# Questions at the RovC-like domain: which nanobody mutations help?

Target, a T6SS transcription factor RovC-like DNA-binding domain-containing protein from Alphaproteobacteria (possibly one domain of a longer protein): MPKPELNPEIVEDVPWSETITDYDERHLIVYLRLLDAVAAGASDEAMSRIVLGIDPAREAERSRNALASHLRRARWMSDNGYRHLLTTGAH

Starting binder, a nanobody of 122 residues, numbered sequentially along the chain: QVQLVESGGGLVQAGGSLRLSCAASGLTFSILVVGWFRQAPGKEREFVAAIFRNGTTNYADSVKGRFTISRDNSKNTQYLQMNSLKPEDTAVYYCAALAVYEDEDPEYNVYWGQGTQVTVSS

In silico complex, binder last:
């Protein structure tokens, strides 16, 4: 199982699967921070700059696409993925 | 390191209620999901319920409508309210949590409590 990373590389389009991917496991903290930021009412600009490390003023299209795909995946993780990790870790 | 401590088990008559608690302790962790599993003698451990960081809940079909999982954000504690208990709910109930440490060298693990016995008599 890959180790989560504080500052993993951010792709523009998260690999989508109905199961947890190696990308997801490296990005567990990114998803956590995005979900927390949404709950706190953060702007899209703030989430991209602070959580994804993408400057929307310099890379507007990449920022928009990456944020949308990672937010969508983070919601799927919250609804599905984290339960799978809990179950798999159960002996 | 996360430690999970279950409490609230015991003996109850069929149709009764119990509330299980699972308190998490340890420094510098975030819980992504916490849940309950149960194991009756001679059976495999089975999923009961889970509550996610965003508040979403999930239940095994056998307990839907009877059990409710909730949490107290201020205490790192989650609860399983078990109503309309049946003899077939008799088992050791285990709390489990997926936790992440967000320090310079992050990692995640699944942690288990030692279990609490629930016995439902007819």
């Amino acid at each position: 199982m890959p180790k989560p990373e504080l500052n993993p590389e951010i792709v523009e389009d998260v690999p989508w699967s109905e199961t947890i991917t190696d990308y997801d496991e490296r990005h567990l903290i990114v998803y956590l921070r995005l979900l927390d930021a949404v709950a706190a009412g953060a702007s899209d600009e703030a989430m991209s700059r602070i959580v994804l490390g993408i400057d929307p003023a310099r890379e507007a299209e990449r920022s928009r696409n990456a944020l949308a795909s990672h937010l969508r995946r983070a919601r799927w993780m919250s609804d599905n993925g984290y339960r799978h990790l809990l179950t798999t870790g159960a002996h | 390191q996360v430690q999970l401590v279950e409490s609230g088990g015991g003996l109850v008559q069929a149709g009764g209620s119990l509330r299980l608690s699972c308190a998490a302790s340890g420094l510098t962790f975030s819980i992504l999901v916490v849940g309950w599993f149960r194991q009756a003698p001679g059976k495999e451990r089975e999923f009961v319920a889970a509550i996610f960081r965003n508040g979403t809940t999930n239940y095994a079909d056998s307990v839907k409508g009877r059990f409710t999982i909730s949490r107290d954000n201020s205490k790192n504690t989650q609860y399983l309210q078990m109503n309309s208990l049946k003899p077939e709910d008799t088992a050791v109930y285990y709390c489990a949590a997926l936790a992440v440490y967000e320090d310079e060298d992050p990692e995640y693990n699944v942690y288990w409590g030692q279990g609490t016995q629930v016995t439902v008599s007819s």

Where does the binder sit? Mostly on helical parts of the target. L28, I29, L32, L35, L85 and L86 offer greasy surface, Y82 adds an aromatic ring, and D36, R33 and R83 supply charge. Loop residues M1, K3, P4, E5 and L6 line one edge; T88 and A90 lie near the other end of the chain.

How does the starting binder meet it? CDR1 places L32 and V33 against the target's L32, Y82 and L86. In CDR2, F52 packs on S78 and Y82, while R53 forms a salt bridge with D36. The long CDR3 covers the most ground, with L98, P106 and Y108 on nonpolar surface, E102 paired with R33 and D105 with K3.

What kind of evidence follows? Every structure and every binding effect described here is inferred by computation; none has been observed in an experiment.

## V110→N

V110 is near the end of CDR3, where it packs on the target's L86 and G89. The mutation swaps a nonpolar side chain for a polar amide. Does V110→N damage binding to the target?

Prediction: It doesn't; binding is stable, and the current lead remains the starting binder. N110 keeps its contact with G89 and hydrogen-bonds to the backbone of L86. The new polar contact probably makes up for the lost packing on L86.

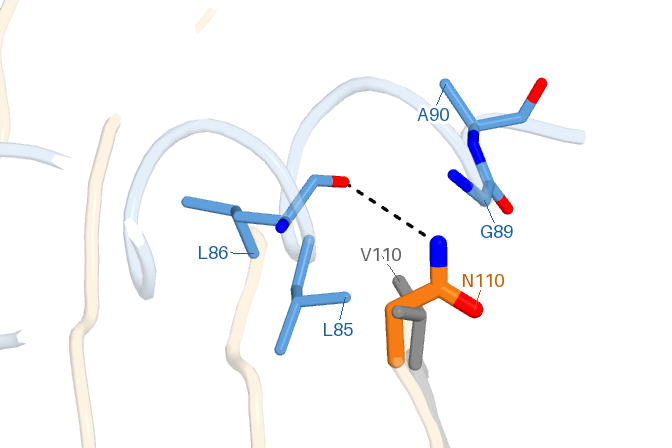
Close-up of V110→N near target residues L85, L86, G89 and A90, with the old side chain in gray, the new one in orange and the target in blue. Dashes in these pictures mark polar contacts in a single prediction; the text counts only contacts that most of the models share.

## N109→F / V110→N

This round pairs the V110 mutation with one next door in CDR3. N109 has no steady target contact, and V110 again starts out packed on L86 and G89. Is the N109→F/V110→N variant an improvement over the current lead for binding the target?

Prediction: Yes, an improvement, and both mutations are carried forward. N110 hydrogen-bonds to the backbone of L86 and packs on L86 and G89, while L98 gains contact with L86. F109 finds no steady partner, and several CDR1 and CDR2 contacts disappear, so the contacts only partly explain the gain. V110→N alone is about even, which suggests that F109 matters here, by itself or through the pairing.

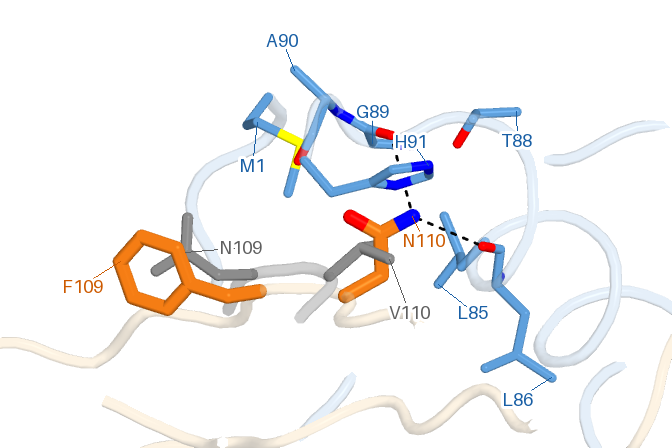
Close-up of N109→F and V110→N, with target residues M1, L85, L86, T88, G89, A90 and H91 drawn.

## F52→L / L98→T

F52, in CDR2, packs on S78 and Y82. L98, in CDR3, packs on L85 and L86. One mutation replaces an aromatic ring with a smaller aliphatic chain; the other replaces leucine with a short, polar threonine. Could F52→L/L98→T give the binder a tighter hold on the target?

Prediction: No, a much looser hold, and the current lead stays. The model cannot settle on a trustworthy arrangement for this pair, so its new contacts can't be read. Threonine offers less nonpolar surface to the two target leucines, a likely part of the problem, but the round does not separate the two mutations.

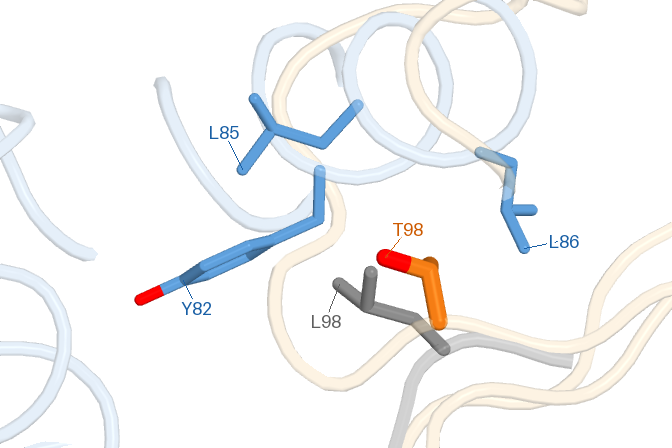
Close-up of L98→T laid onto the earlier design's pose, with target residues Y82, L85 and L86 drawn.

## V33→I

V33 sits in CDR1 and packs on the target's L86. Isoleucine has the same branched, nonpolar character with one more carbon. Does V33→I damage binding to the target?

Prediction: It doesn't; binding improves, and I33 joins the current lead. I33 still packs on L86. Around it, F52 gains L35, L98 regains Y82 and V100 reaches the target's L32. The slightly larger side chain probably fills nonpolar space better, though the link to those more distant gains is uncertain.

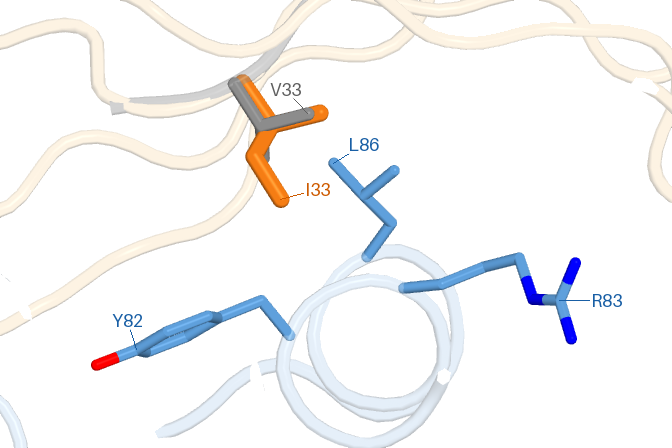
Close-up of V33→I, with target residues Y82, R83 and L86 drawn.

## L98→I / Y108→G

Both residues are in CDR3. L98 packs on Y82, L85 and L86; Y108 packs on P4, L28 and L85 and hydrogen-bonds to E25. The first mutation only reshapes a nonpolar side chain, while the second removes a large aromatic one. Is the L98→I/Y108→G variant an improvement over the current lead for binding the target?

Prediction: No, it's a large step backward, and the lead is unchanged. No reliable placement emerges, so replacement contacts cannot be described. Glycine has no side chain to cover P4, L28 and L85, which probably hurts, but the share owed to L98→I is unknown.

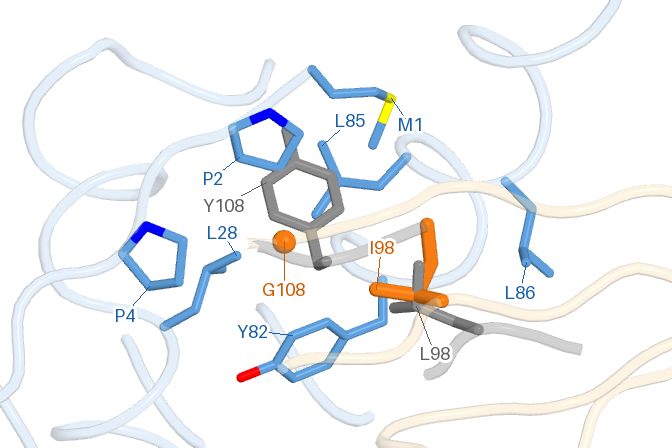
Close-up of L98→I and Y108→G, with target residues M1, P2, P4, L28, Y82, L85 and L86 drawn.

## Y108→W

Here Y108 changes alone. It begins with packing on P4, L28 and L85 and a hydrogen bond to E25. Tryptophan is larger and still aromatic, but lacks tyrosine's hydroxyl. Could Y108→W give the binder a tighter hold on the target?

Prediction: No, a looser hold, so Y108 stays. W108 packs on M1, P4, L28, L85 and T88, a wider spread than before. Yet the bond to E25 goes, as do F52's contact with L35 and N110's with G89. Those losses may outweigh the added ring contact.

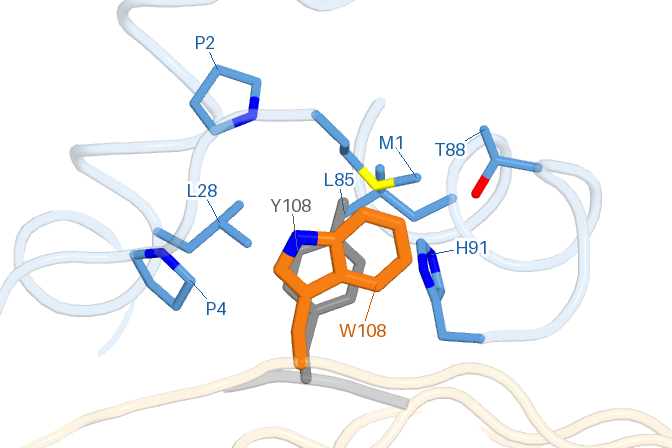
Close-up of Y108→W, with target residues M1, P2, P4, L28, L85, T88 and H91 drawn.

## F52→D / R53→A

These neighbors lie in CDR2. F52 packs on the target's L32, L35 and Y82, and R53 forms a salt bridge with D36. The mutations remove an aromatic ring and a positive charge together. Does F52→D/R53→A damage binding to the target?

Prediction: It doesn't; binding is stable, and the current lead is kept. D52 packs on S78 and hydrogen-bonds to it, while A53 makes only slight contact with L32. T56 gains a hydrogen bond to S78 and N58 one to R83, as L98 and V100 lose some packing. The new polar contacts plausibly balance what is lost.

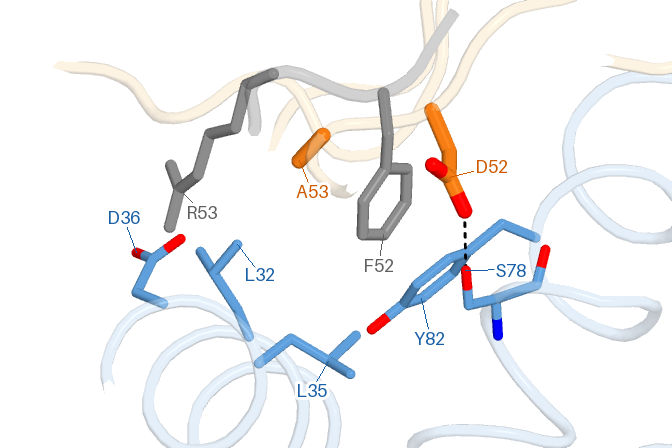
Close-up of F52→D and R53→A, with target residues L32, L35, D36, S78 and Y82 drawn.

## Y108→H

Y108 in CDR3 still packs on P4, L28 and L85 and hydrogen-bonds to E25. Histidine keeps a ring, but a smaller and more polar one. Is the Y108→H variant an improvement over the current lead for binding the target?

Prediction: No, it's a large step backward, and Y108 remains. The modelled complex is too uncertain to show what H108 touches. A small polar ring is probably a poor cover for this mostly nonpolar patch.

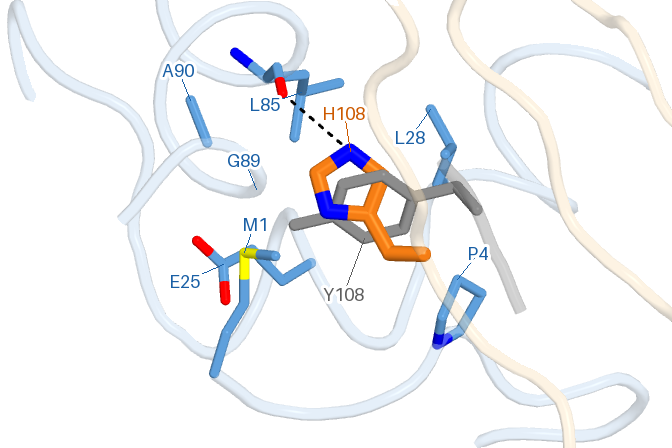
Close-up of Y108→H, with target residues M1, P4, E25, L28, L85, G89 and A90 drawn.

## A96→Y / Y101→I

A96, at the start of CDR3, only grazes L86. Y101, farther along the loop, has no steady target contact. The round puts a bulky aromatic at the first position and an aliphatic side chain at the second. Could A96→Y/Y101→I give the binder a tighter hold on the target?

Prediction: No, a much looser hold, and neither mutation is kept. The model gives no dependable pose from which to read contacts. Tyrosine may be too large for the space that alanine occupies, but the effect of Y101→I cannot be separated out.

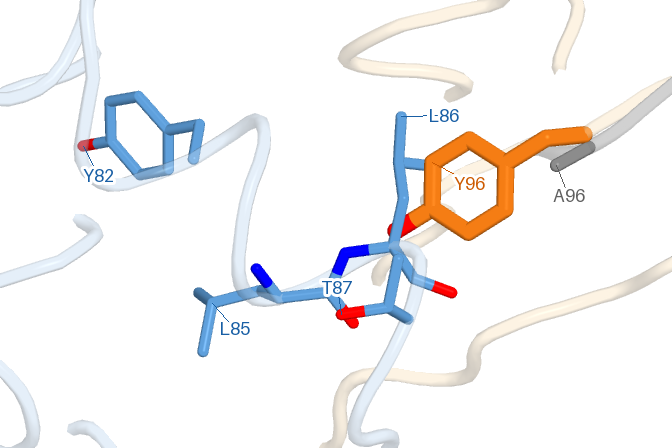
Close-up of A96→Y laid onto the earlier design's pose, with target residues Y82, L85, L86 and T87 drawn.

## P106→K

P106 is a CDR3 residue nestled against P4, E5, L6 and I29. Lysine exchanges its compact, nonpolar ring for a long, positively charged chain. Does P106→K damage binding to the target?

Prediction: It does; binding suffers badly, and P106 stays in the lead. The binding arrangement becomes unreliable, leaving K106 without readable contacts. A charged, flexible chain is probably a poor replacement for proline against P4, L6 and I29.

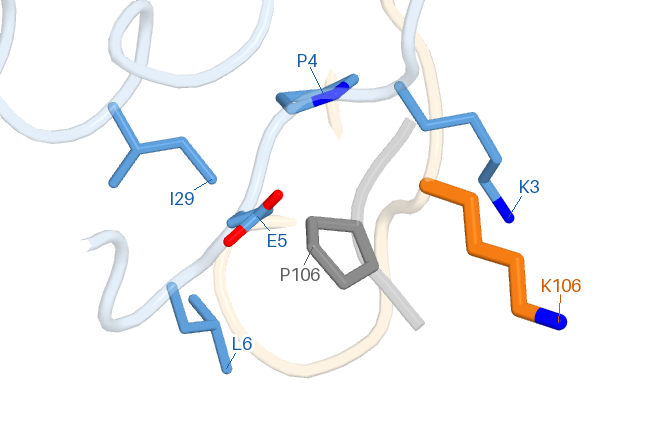
Close-up of P106→K laid onto the earlier design's pose, with target residues K3, P4, E5, L6 and I29 drawn.

## L32→R

The binder's L32, in CDR1, packs on the target's own L32 and on Y82. Arginine brings a longer side chain and a positive charge to a site near the target's D36. Is the L32→R variant an improvement over the current lead for binding the target?

Prediction: Yes, a large improvement, and R32 is carried forward. R32 still packs on the target's L32 and adds a salt bridge with D36. N54 gains contact with A39, while F52 loses L35 and L98 loses Y82. The opposite charges of R32 and D36 are the likeliest reason for the gain.

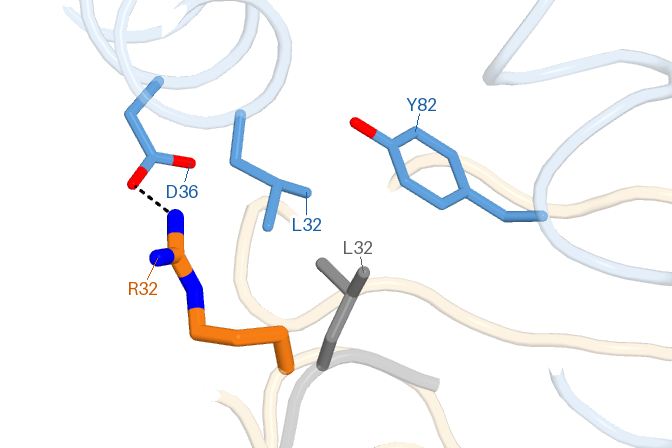
Close-up of L32→R, with target residues L32, D36 and Y82 drawn.

## R32→Y

R32 in the binder now packs on the target's L32 and pairs with D36. Tyrosine retains size and some polarity but gives up the positive charge. Could R32→Y give the binder a tighter hold on the target?

Prediction: No, a looser hold, and R32 stays. Y32 packs on the target's L32 but has no salt bridge. N58 gains a hydrogen bond to the backbone of S78, and L98 loses L86. The missing charge pair probably costs more than the aromatic ring returns.

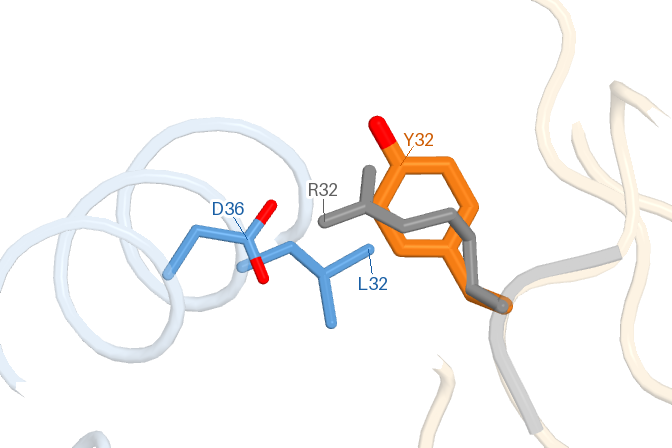
Close-up of R32→Y, with target residues L32 and D36 drawn.

## R32→N / F109→V

R32 packs on the target's L32 and bridges to D36. F109, in CDR3, now packs on A90 and H91. Both replacements are smaller, and asparagine is uncharged. Does R32→N/F109→V damage binding to the target?

Prediction: It does; binding suffers badly, and both lead residues are retained. N32 makes only marginal contact with the target's L32, and V109 has no steady partner. A new hydrogen bond from N58 to R83 does not rescue the pair. Loss of R32's charge is a plausible cause, but the two mutations are not separated here.

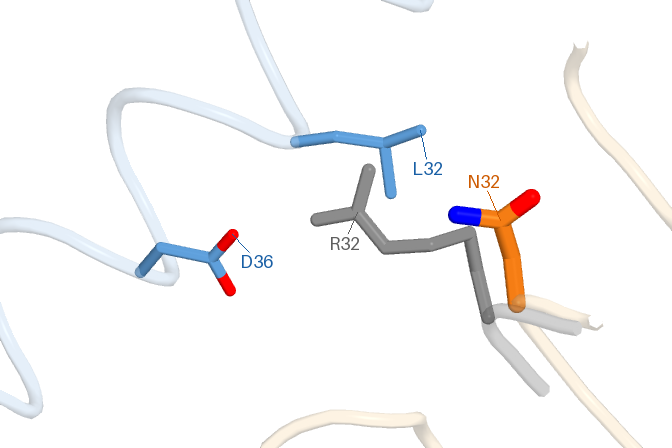
Close-up of R32→N, with target residues L32 and D36 drawn.

## Y59→S / Y108→Q

Y59, in CDR2, lightly touches R83. Y108, in CDR3, packs on M1, P4, L28 and L85. The mutations replace one tyrosine with a small polar residue and the other with a flexible polar chain. Is the Y59→S/Y108→Q variant an improvement over the current lead for binding the target?

Prediction: No, it's a large step backward, and both tyrosines stay. S59 still brushes R83, but Q108 packs only on L28. N58 gains a hydrogen bond to the backbone of S78 and L98 regains Y82. Losing the aromatic cover at position 108 is the more visible change, though the pair leaves the blame unassigned.

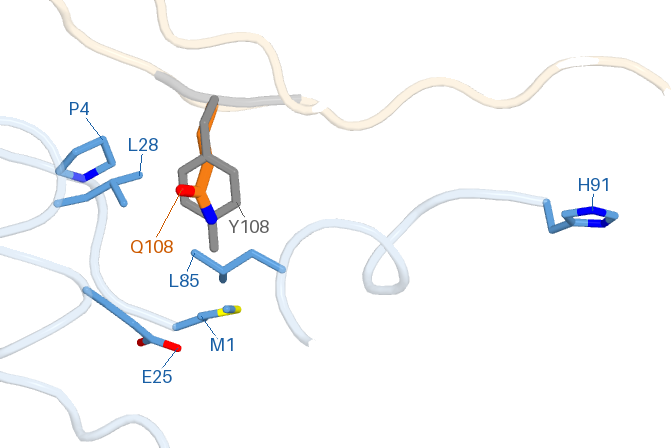
Close-up of Y108→Q, with target residues M1, P4, E25, L28, L85 and H91 drawn.

## F109→S

F109 changes alone in this round. It packs on A90 and H91, and serine is far smaller and more polar. Could F109→S give the binder a tighter hold on the target?

Prediction: No, the hold stays similar, and F109 remains in the lead. S109 has no steady target contact. The contacts with A90 and H91 therefore seem to contribute little in this version of the binder.

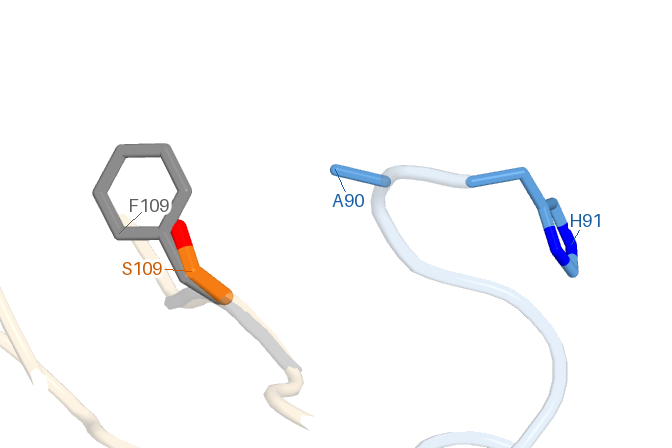
Close-up of F109→S, with target residues A90 and H91 drawn.

## T56→F / Y108→W

T56, in CDR2, barely reaches S78. Y108 packs on M1, P4, L28 and L85. This round introduces a large aromatic in CDR2 and exchanges one aromatic for another in CDR3. Does T56→F/Y108→W damage binding to the target?

Prediction: It doesn't; binding improves, and both mutations enter the current lead. F56 packs on L35 and A39, while W108 keeps P4, L28 and L85. N58 hydrogen-bonds to the backbone of S78 and W112 gains L86, though N110 loses G89. F56's new nonpolar contact probably helps. Y108→W alone is unfavorable in an earlier lead, but this round cannot show what it contributes now.

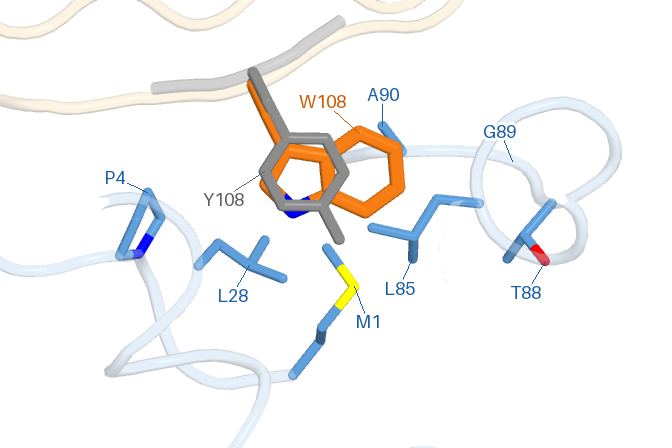
Close-up of Y108→W, with target residues M1, P4, L28, L85, T88, G89 and A90 drawn.

## L98→R / E102→P

In CDR3, L98 packs on L85 and L86, while E102 packs on I29 and forms a salt bridge with R33. The mutations put a positive charge at the first site and remove a negative one at the second. Is the L98→R/E102→P variant an improvement over the current lead for binding the target?

Prediction: No, it's a large step backward, and the lead is unchanged. The complex is not modelled firmly enough to assign new contacts. Arginine suits a leucine-lined surface poorly, and proline cannot pair with R33; either or both may be responsible.

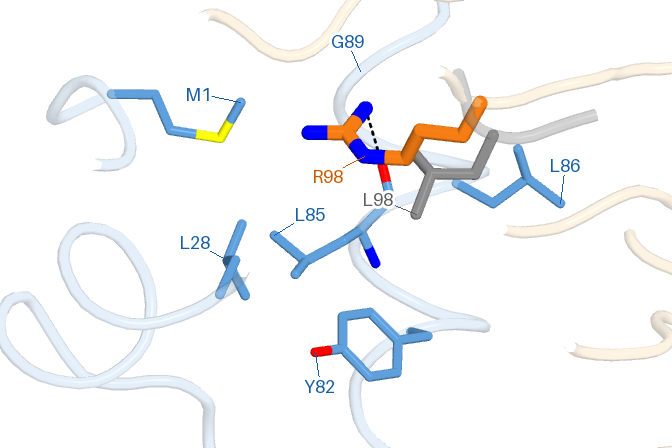
Close-up of L98→R, with target residues M1, L28, Y82, L85, L86 and G89 drawn.

## F56→W / L98→G

F56, in CDR2, packs on L35 and A39; L98, in CDR3, packs on L85 and L86. One mutation enlarges an aromatic side chain, and the other removes a nonpolar one. Could F56→W/L98→G give the binder a tighter hold on the target?

Prediction: No, a much looser hold, and F56 and L98 both stay. Again, the modelled pose is too doubtful to reveal new contacts. Glycine leaves L85 and L86 without their leucine partner, a likely cost, but whether tryptophan fits at position 56 remains open.

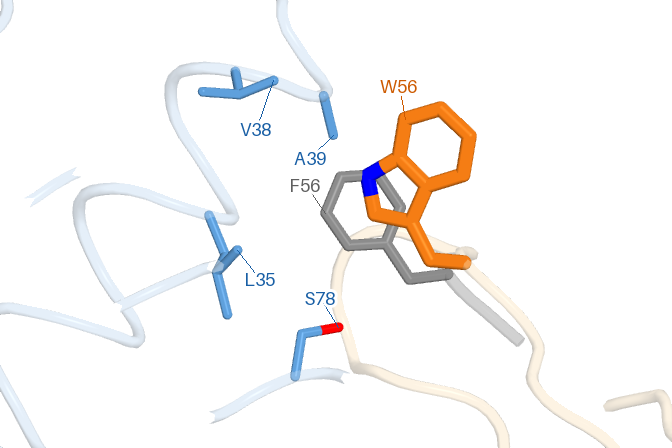
Close-up of F56→W laid onto the earlier design's pose, with target residues L35, V38, A39 and S78 drawn.

## The best design and what this target wants

The overall best design carries R32, I33, F56, W108, F109 and N110, and its predicted binding is far better than the starting binder's: QVQLVESGGGLVQAGGSLRLSCAASGLTFSIRIVGWFRQAPGKEREFVAAIFRNGFTNYADSVKGRFTISRDNSKNTQYLQMNSLKPEDTAVYYCAALAVYEDEDPEWFNYWGQGTQVTVSS

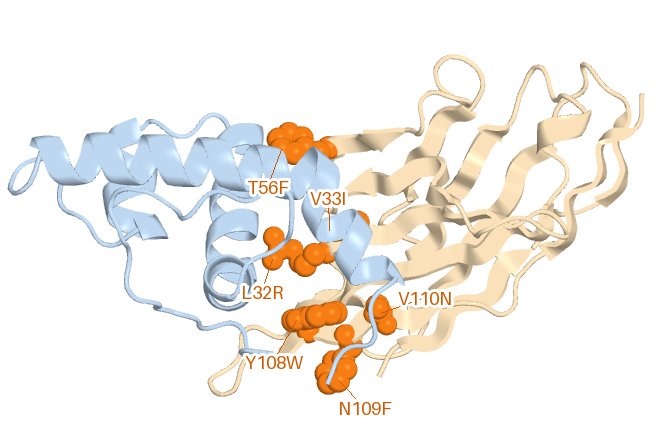
The whole final complex, with the target in pale blue, the binder in pale orange and the side chains that differ from the start as orange spheres.

Which positions carry the interface? The predictions favor a positive charge at binder position 32, where arginine meets D36; tyrosine is worse there, and asparagine fares badly alongside F109→V. Position 33 suits a branched nonpolar side chain, with isoleucine preferred to valine.

What belongs in the center? Leucine at 98 looks important against L85 and L86. Threonine, isoleucine, arginine and glycine all accompany large predicted losses, though always with a second mutation. Position 108 wants a large aromatic: histidine alone is strongly unfavorable, and glycine and glutamine fail in pairs. The choice between tyrosine and tryptophan seems to depend on the rest of the binder. Phenylalanine at 56 can cover L35 and A39, but its benefit is seen only together with W108.

What holds the edges? Proline at 106 fits P4, L6 and I29, and lysine is a poor substitute. E102 pairs with R33, while D105 and E107 pair with K3; keeping these acids is sensible, although only E102 is varied, and only in a pair. Asparagine at 110 can hydrogen-bond to the target's backbone.

Where is there freedom, and what should be avoided? Position 109 tolerates serine in a later lead, and F52 and R53 can be replaced together by aspartate and alanine without a clear predicted loss. The predictions advise against removing nonpolar cover from L85 and L86, putting a small or polar side chain at 108, or giving up the charge facing D36. Bulk at position 96 also looks risky, though that warning rests on a paired mutation.